Nanobody edits against an Enterobacterales DUF5339 domain-containing protein

The surface this nanobody covers is almost entirely helical, with methionine, leucine and alanine side chains lying among polar glutamines. It belongs to a DUF5339 domain-containing protein from Enterobacterales.

Target sequence: MKKLILACSLLAMSSSVFAGEMTDTCKKYVEEVDALIAKASETNDAAKQQMEALKTQMEQAKQQISAMPTEQQDPACKQGLDMMAQMKTSMGIK

Starting binder: QVQLVESGGGLVQAEGSLRLSCLVSGDSLGYFEIGWYRQAPGKQREFVARIYLFIFTDYADSVRGRFTISKDNSKKTLYLQMGSLQPEDTAVYYCRLRNLGDYWGQGTQVTVSS

Structure prediction before any mutation:
């Protein structure tokens, strides 16, 4: 028994393919950020510049969300949705 | 309009600690990033720590493990807990808030003596 076959079966059980999926709550969070970026980018050049920074942060955050266990995703993304709603209200974005 | 007022700076011995505060006020208090930057004499302003995308944290390598960023939403206050301070941490520390605008405080001086 000198083969990686036993290690391969452990790799198959730890395949991150399933850990890489987003829950529906986190998909909604990502969609809401993307919608904010699109809407706010049409406001003026300064807002567009801030939205480019947000877009970069969202790409980074997607990787972190997808690496989270699914049962941890919903609490995090629900918090993100709540804070997004607060930001939209304070900036006058409906 | 957003106003940011930093406090908690001062003189501290090397290996000491300080806690900085940034009070957020005004009528556009939502943000996607809030954080700390610093500027030492004769140097460019540099990133220290931030909370971004509402819930994630990021640190400059030079402060990771020594500094902790946190916030208290009920007090509208951002904190920076600075530990294991070194003379190289001497700088004016600025709070920054980003939403559709980009806002800075006036800064608080931190001086670390050897």
């Amino acid at each position: 028994m000198k083969k990686l076959i036993l290690a391969c079966s452990l790799l198959a059980m730890s395949s991150s393919v399933f850990a890489g999926e987003m829950t529906d709550t986190c998909k909604k969070y990502v969609e809401e950020v993307d919608a904010l970026i699109a809407k706010a980018s049409e406001t003026n050049d300064a807002a567009k510049q801030q939205m480019e920074a947000l877009k970069t942060q969202m790409e980074q955050a997607k990787q972190q969300i997808s690496a989270m266990p699914t049962e941890q995703q919903d609490p995090a993304c629900k918090q993100g949705l709540d804070m997004m709603a607060q930001m939209k209200t304070s900036m006058g974005i409906k | 309009q957003v106003q940011l007022v930093e406090s908690g700076g001062g003189l501290v011995q090397a290996e000491g600690s300080l806690r900085l505060s940034c009070l957020v006020s005004g009528d556009s208090l939502g943000y996607f990033e809030i954080g700390w930057y610093r500027q030492a004499p004769g140097k460019q302003r540099e990133f220290v720590a931030r909370i971004y995308l509402f819930i994630f944290t990021d640190y400059a390598d030079s402060v990771r493990g020594r500094f902790t960023i946190s916030k208290d939403n009920s007090k509208k206050t951002l904190y920076l807990q600075m530990g294991s301070l070194q003379p190289e941490d001497t700088a004016v520390y600025y709070c920054r808030l980003r939403n559709l605008g980009d806002y800075w405080g006036q800064g608080t001086q931190v001086t670390v003596s050897s």

Numbering is sequential along each chain and follows no antibody scheme. All structures and outcomes here are computed predictions, not measurements. Every edit is to the binder, and each trial is compared with the parent, the best design up to that point.

At the start, the binder's CDR1 lays F32 against target Q50, M51, L54, Q57 and M87. CDR2 reaches from target Y29 across Q57–I65 to A76–M84, while CDR3 meets target A47, Q50, M91 and I93.

Trial 1. Predicted binding, given L29H+Y52T+R98G, drops. In CDR2, Y52 packs on target Q57 and Q60 and hydrogen-bonds to Q64, whereas the shorter threonine only bonds to Q57. Glycine gives up the hydrogen bond from CDR3's R98 to target Q50, and H29 in CDR1 merely grazes target S90. The pose shifts. Shortening two interface side chains plausibly costs more than histidine adds, though the edits cannot be separated.

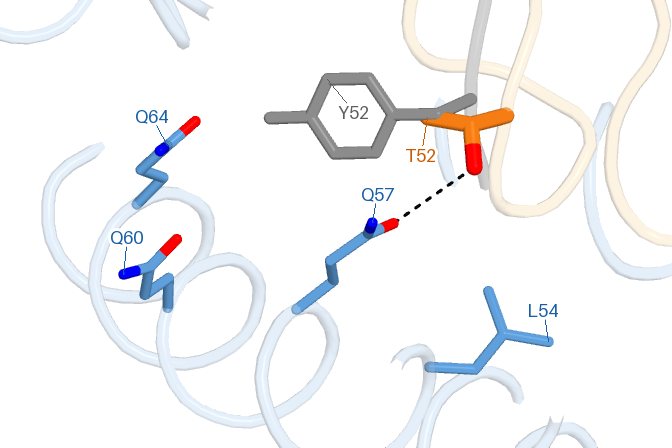
Y52T beside target L54, Q57, Q60 and Q64, with the old side chain gray, the new one orange and target residues blue. These views use one predicted model apiece and draw its polar contacts as dashes; some don't hold up in repeat predictions, and the text doesn't count them.

Trial 2. The L29D+F54G variant's predicted engagement with the target intensifies. Binder L29 has no stable contact, and aspartate only brushes target M83 and Q86. Glycine gives up F54's packing on target Y29, G80, M83 and M84, so the contacts do not explain the gain. Glycine may let CDR2 bend more comfortably, but neither edit is tested alone. This becomes the parent.

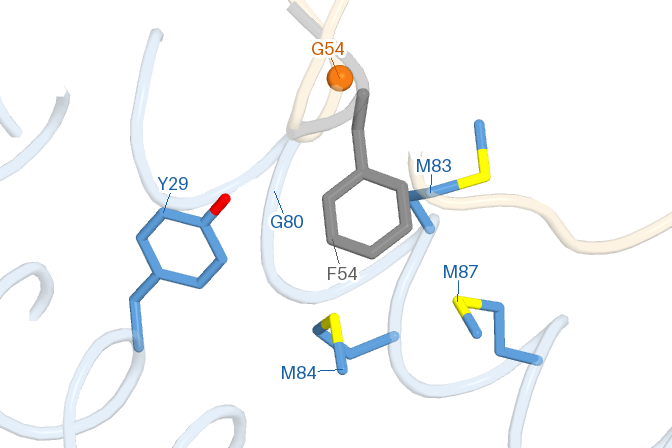
F54G with target Y29, G80, M83, M84 and M87.

Trial 3. My read on F56I is a large loss in predicted affinity. The CDR2 phenylalanine spans target A61, Q64 and I65, while isoleucine holds only A61. The pose shifts, and binder F32 leaves target A53, L54 and Q57. Hydrophobicity alone seems insufficient here, and the ring's breadth probably helps seat the whole binder.

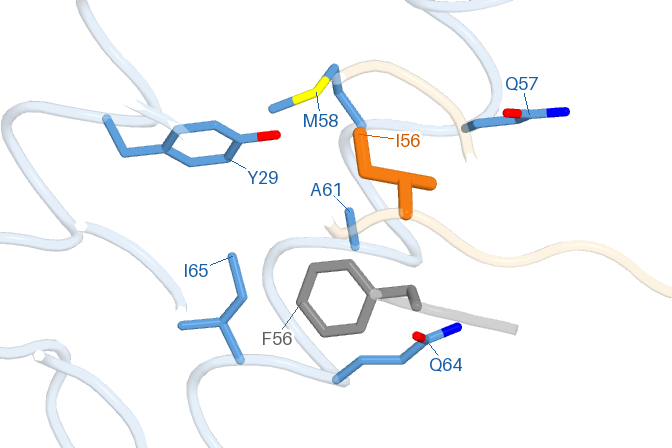
F56I with target Y29, Q57, M58, A61, Q64 and I65.

Trial 4. Predicted affinity for the F32L+Y52F variant goes down sharply. The complex cannot be modelled with confidence, so there are no new contacts to read. Leucine replaces a ring that covers target Q50, M51, A53, L54, Q57 and M87. Phenylalanine lacks the hydroxyl of Y52, a residue that hydrogen-bonds to target Q60 and Q64. Either change could be responsible.

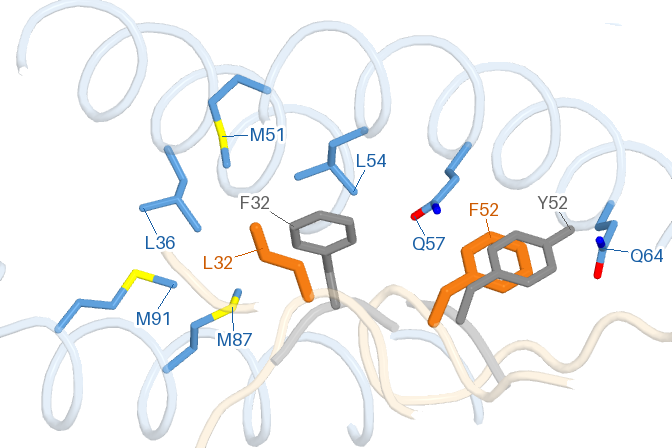
F32L+Y52F with target L36, M51, L54, Q57, Q64, M87 and M91.

Trial 5. The binder bearing G30I+F32L is predicted to fall far short of the parent. In CDR1, I30 packs on target Q86 and M87, which glycine only skims, but L32 retains just L54 and M87 from the ring's broad patch. Binder Y52 also loses target Q60, and new hydrogen bonds from R98 do not compensate. F32L is common to this trial and the previous one, which makes it a suspect.

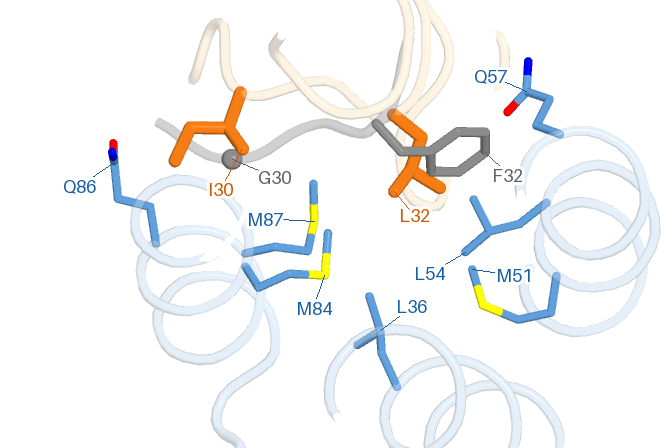
G30I+F32L with target L36, M51, L54, Q57, M84, Q86 and M87.

Trial 6. Modelled binding, given Y31H+F56Y+D102Y, drops steeply. No reliable pose emerges. In the parent, Y31 rests on target M83, F56 covers A61, Q64 and I65, and CDR3's D102 grazes Q50. A hydroxyl at position 56 might be awkward against that largely nonpolar patch, but the cause is unresolved.

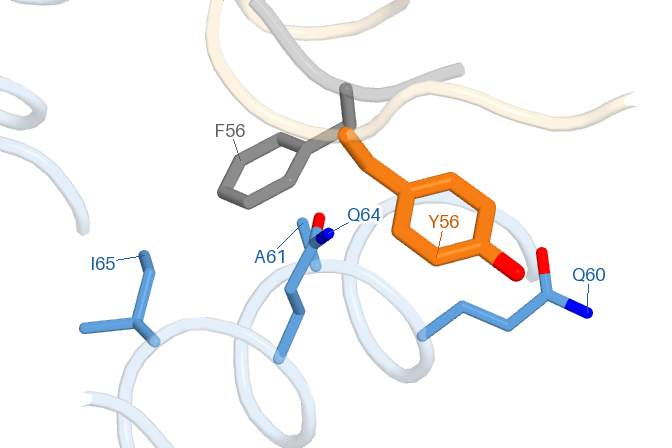
F56Y with target Q60, A61, Q64 and I65.

Trial 7. The D29L+N99D variant's computed engagement fades. The restored leucine packs on target Q86, and D99 in CDR3 trades light contact with target Q50, M51 and M87 for packing on M91. Binder Y31 gains target Y29, L36 and M84, while F32 loses Q50, A53 and Q57. The rearrangement appears to come at F32's expense.

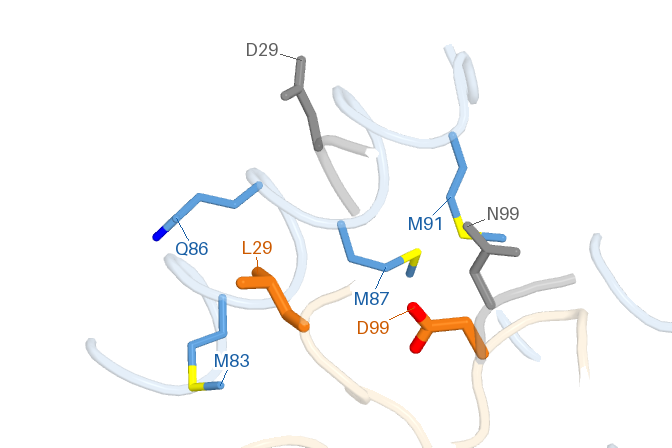
D29L+N99D with target M83, Q86, M87 and M91.

Trial 8. For G30P+F56Q, I read a large loss in predicted affinity. Proline packs on target Q86, M87 and S90, but glutamine hardly reaches the A61, Q64 and I65 patch that F56 covers. Binder F32 loses target A53 and Q57, and Y52 loses its bond to Q60. A flexible amide is probably a poor substitute for the ring, and proline may also constrain CDR1.

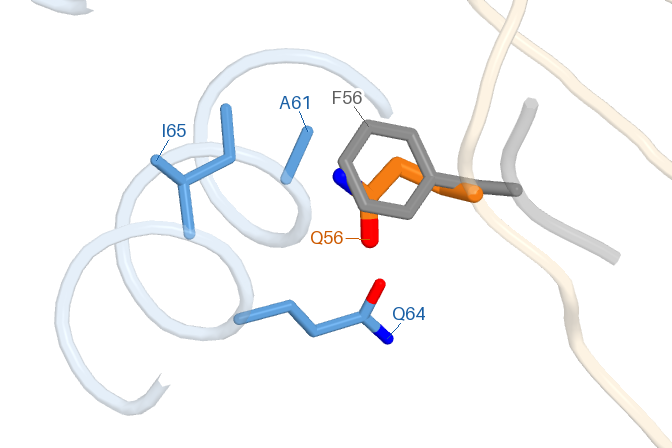
F56Q with target A61, Q64 and I65.

Trial 9. Predicted affinity for the G30W+F56S+L100M variant goes far down. Tryptophan packs on target M83, Q86, M87 and S90 and hydrogen-bonds to S90. However, serine keeps only target A61, and M100 barely reaches M91, where CDR3's leucine packs on A40, A47 and M91. Extra contact at position 30 does not seem to make up for losses in both other loops.

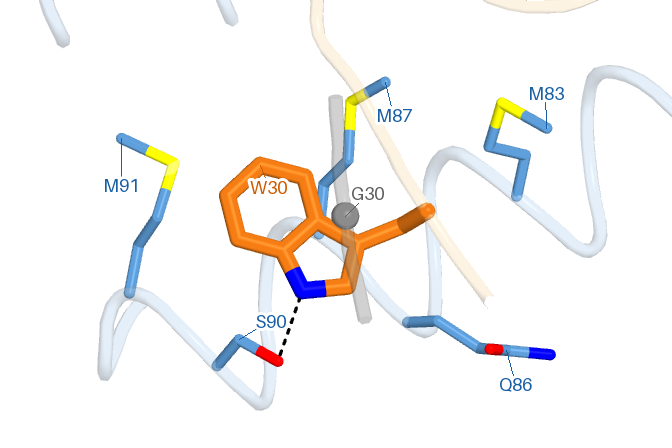
G30W with target M83, Q86, M87, S90 and M91.

Trial 10. The binder bearing L100P is predicted to underperform the parent by a wide margin. Proline keeps target M91 and adds a backbone hydrogen bond to Q50, but gives up A40 and A47. Binder F32 and Y52 lose contacts too. This site probably needs a side chain that projects into the nonpolar patch, which proline's ring, tied back to the backbone, does poorly.

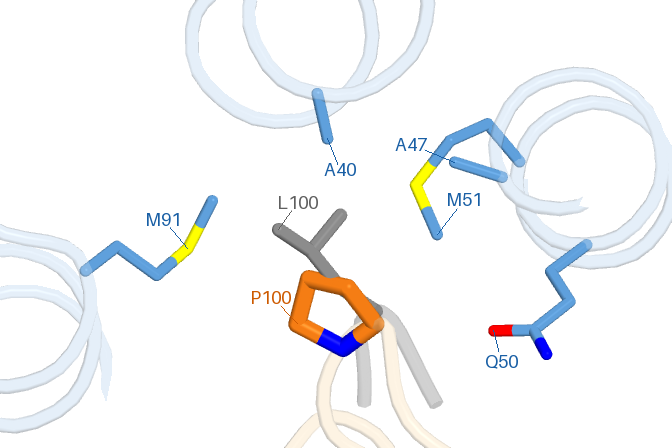
L100P with target A40, A47, Q50, M51 and M91.

Trial 11. Predicted binding, given Y52F+I55V+L100F, rises. F100 leaves target A47 but packs on L36, A40, M51, M87, M91 and I93, whose aliphatic and sulfur-bearing side chains suit an aromatic ring. F52 loses tyrosine's hydrogen bonds, keeps target Q57 and Q60, and adds A61, while binder T57 and D58 now bond to Q64 and Q60 respectively. V55 holds target A76 and Q79 as isoleucine does. F100 is a plausible driver, though it is not isolated, and Y52F is evidently tolerated in this company. All three edits pass into the new parent.

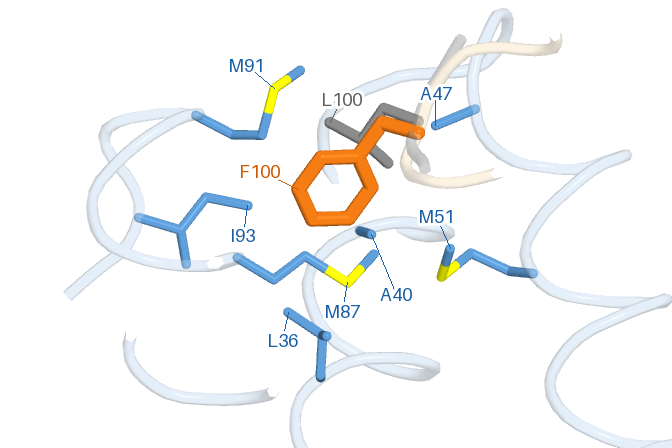
L100F with target L36, A40, A47, M51, M87, M91 and I93.

Trial 12. The F32Y+G54S+D102F variant's predicted engagement fades sharply. The model finds no convincing placement. In the parent, F32 covers target Q50, A53, L54, Q57 and M87, G54 passes close to Y29 and G80, and D102 packs on Q50. A buried hydroxyl, a less flexible CDR2 or the bulk at position 102 could each be responsible.

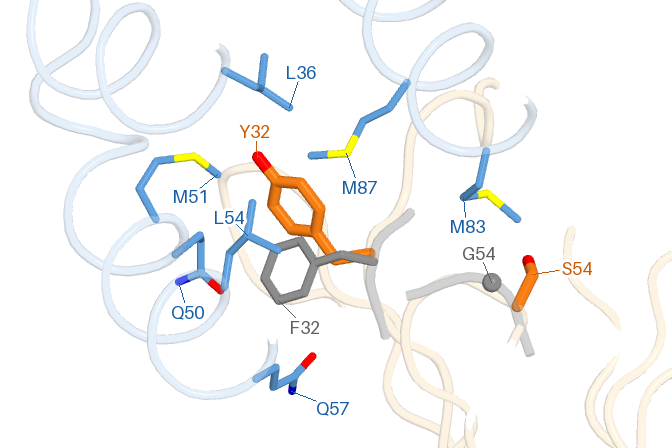
F32Y and G54S, with the variant laid onto the parent's pose, beside target L36, Q50, M51, L54, Q57, M83 and M87.

Trial 13. My read on F52W+L53I is a severe loss in expected affinity. The pose is too uncertain to interpret. The parent's F52 lies on target Q57, Q60 and A61, and its L53 sits among Y29, L54, Q57 and M58. A larger ring next to a side chain branched near the backbone may not fit this stretch.

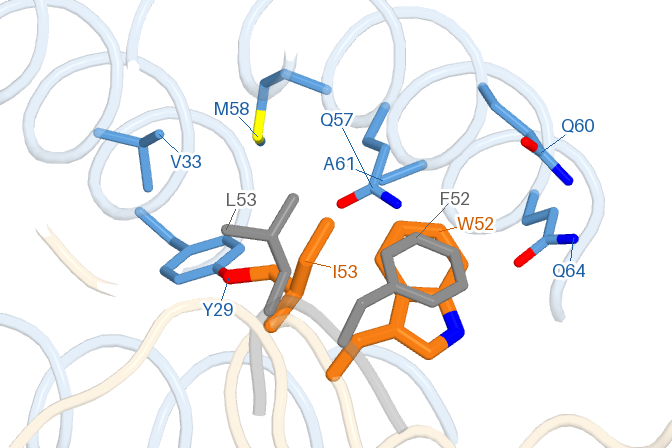
F52W+L53I with target Y29, V33, Q57, M58, Q60, A61 and Q64.

Trial 14. Predicted affinity for the Y31V variant goes down a long way. Tyrosine packs on target M83, which valine scarcely touches. Binder L53 also loses packing on target Y29, and F100 loses L36 and M87, despite new CDR3 backbone bonds to Q50. The spread of these losses suggests that Y31 helps position the loops.

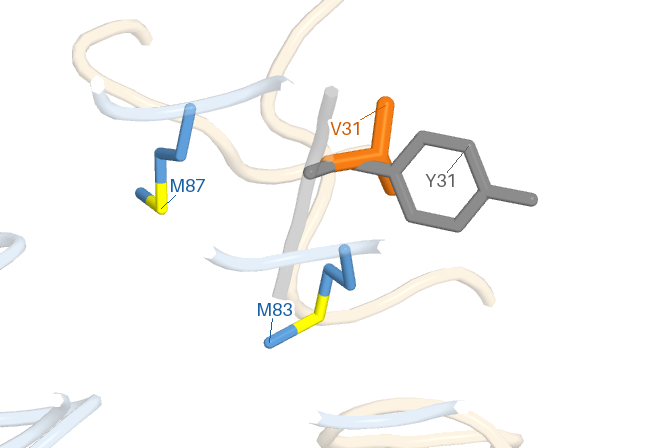
Y31V with target M83 and M87.

Trial 15. The binder bearing G30L is predicted to underperform the parent. Leucine turns glycine's light contact with target Q86 and M87 into packing, but binder Y31 loses target M83, F32 swaps A53 for M51, and F100 loses I93. Every replacement of G30 so far adds local contact within a poorer design, and this isolated one suggests that a side chain here unsettles its neighbors.

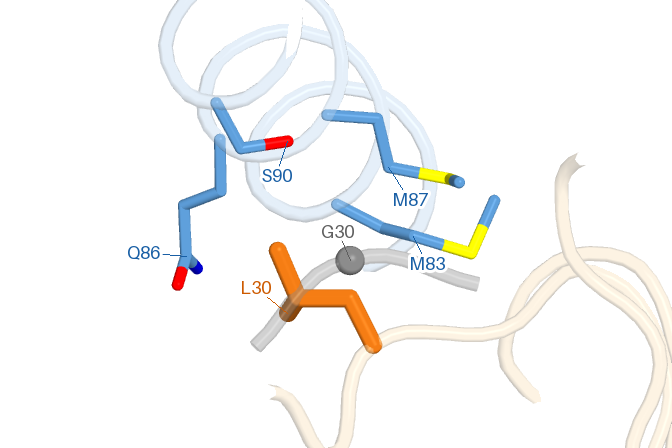
G30L with target M83, Q86, M87 and S90.

Trial 16. Computed binding, given L53M, rises. Methionine keeps the backbone hydrogen bond to target Y29 and the packing on L54, Q57 and M58, and trades packing on Y29 for V33 and A61. Its longer, unbranched chain probably fits better between these helices. Binder F32 gains target M83 and F56 gains M68, although Y31 and F100 lose some packing. This becomes the parent.

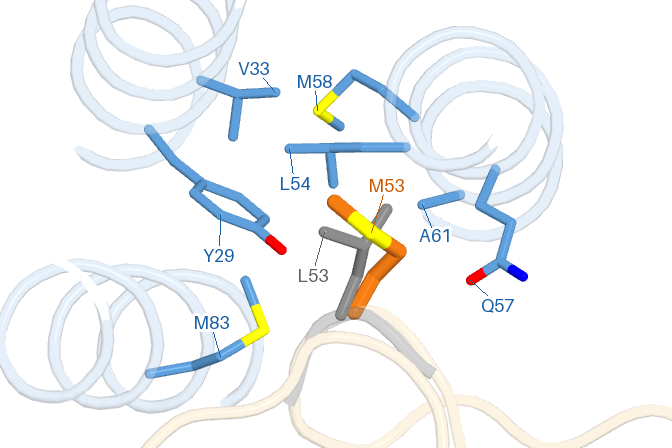
L53M with target Y29, V33, L54, Q57, M58, A61 and M83.

Trial 17. The F32L+F56E variant's modelled engagement fades drastically. The binder adopts a different pose. L32 keeps target L54 and M83 and gains V33 and M84, but loses Q50, A53, Q57 and M87. E56 abandons the patch around target I65 for S90 and M91. Removing both rings, and offering a charge to a largely nonpolar site, probably leaves too little to hold the original orientation.

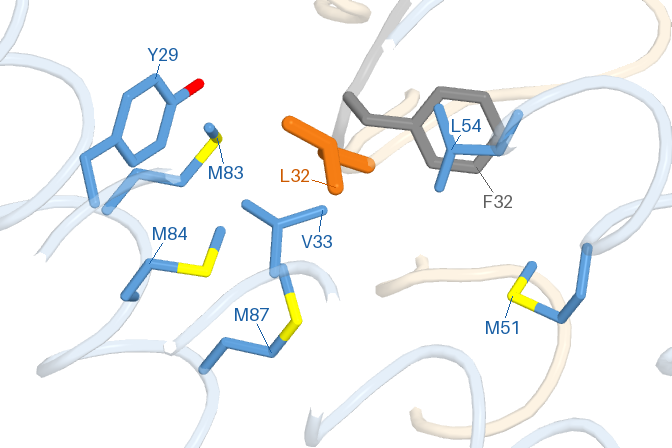
F32L with target Y29, V33, M51, L54, M83, M84 and M87.

Trial 18. For D29L+Y31F+N99L, I read a loss in predicted affinity. L29 gives up aspartate's faint contact with target Q86, and L99 only brushes Q50, losing asparagine's light touch on M51 and M87. F31 goes from tyrosine's slight contact to packing on target Y29, V33, L36, L54, M83, M84 and M87, while binder F32 loses A53, L54 and Q57. As in trial 7, which shares D29L, position 31 seems to move in and displace F32.

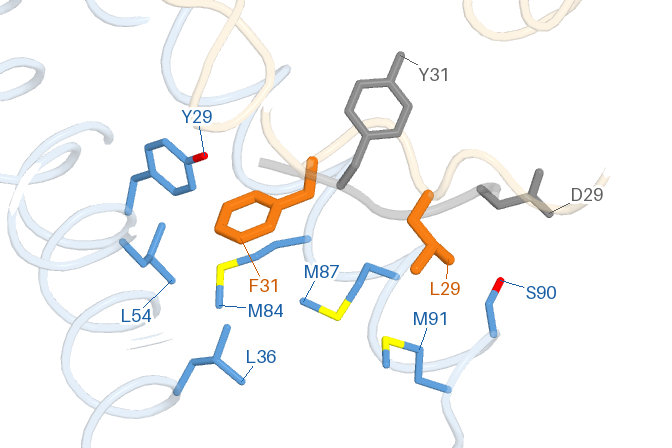
D29L+Y31F with target Y29, L36, L54, M84, M87, S90 and M91.

The best design overall comes from trial 16 and carries L29D+Y52F+L53M+F54G+I55V+L100F. It is predicted to bind far better than the start, and its interface is modelled with confidence.

Final binder: QVQLVESGGGLVQAEGSLRLSCLVSGDSDGYFEIGWYRQAPGKQREFVARIFMGVFTDYADSVRGRFTISKDNSKKTLYLQMGSLQPEDTAVYYCRLRNFGDYWGQGTQVTVSS

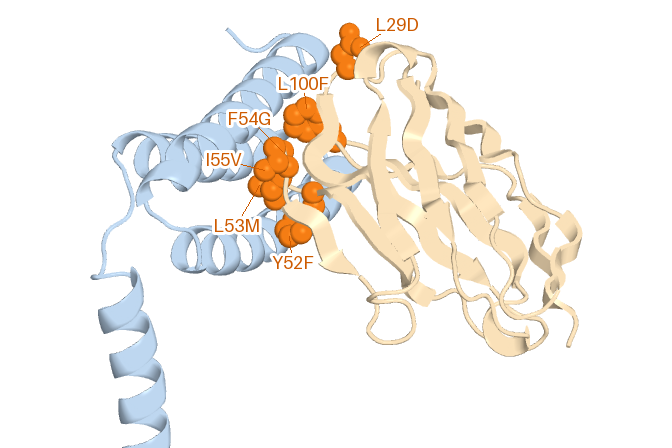
The final complex, with the target pale blue, the binder pale orange and side chains that differ from the start as orange spheres.

The predictions favor nonpolar anchors from all three loops. These are F32 across target Q50, A53, L54, Q57, M83 and M87; F56 on A61, Q64, I65, M68 and A76; and F100 against L36, A40, M51, M87 and M91. Between them, a flexible methionine suits binder position 53, with F52 and V55 alongside. Hydrogen bonds to the target's glutamines complete the modelled interface: binder E33 to Q57, R50 to Q60, the T57 backbone to Q64 and R98 to Q50.

The predictions also favor keeping G30 and Y31, and retaining D29 and G54 as a pair. They argue against smaller or more polar residues at binder positions 32 and 56, and against proline at 100, although F32 is only ever changed alongside other edits. Added contact is no guarantee of better predicted binding, especially when F32 loses its hold on target A53 and Q57.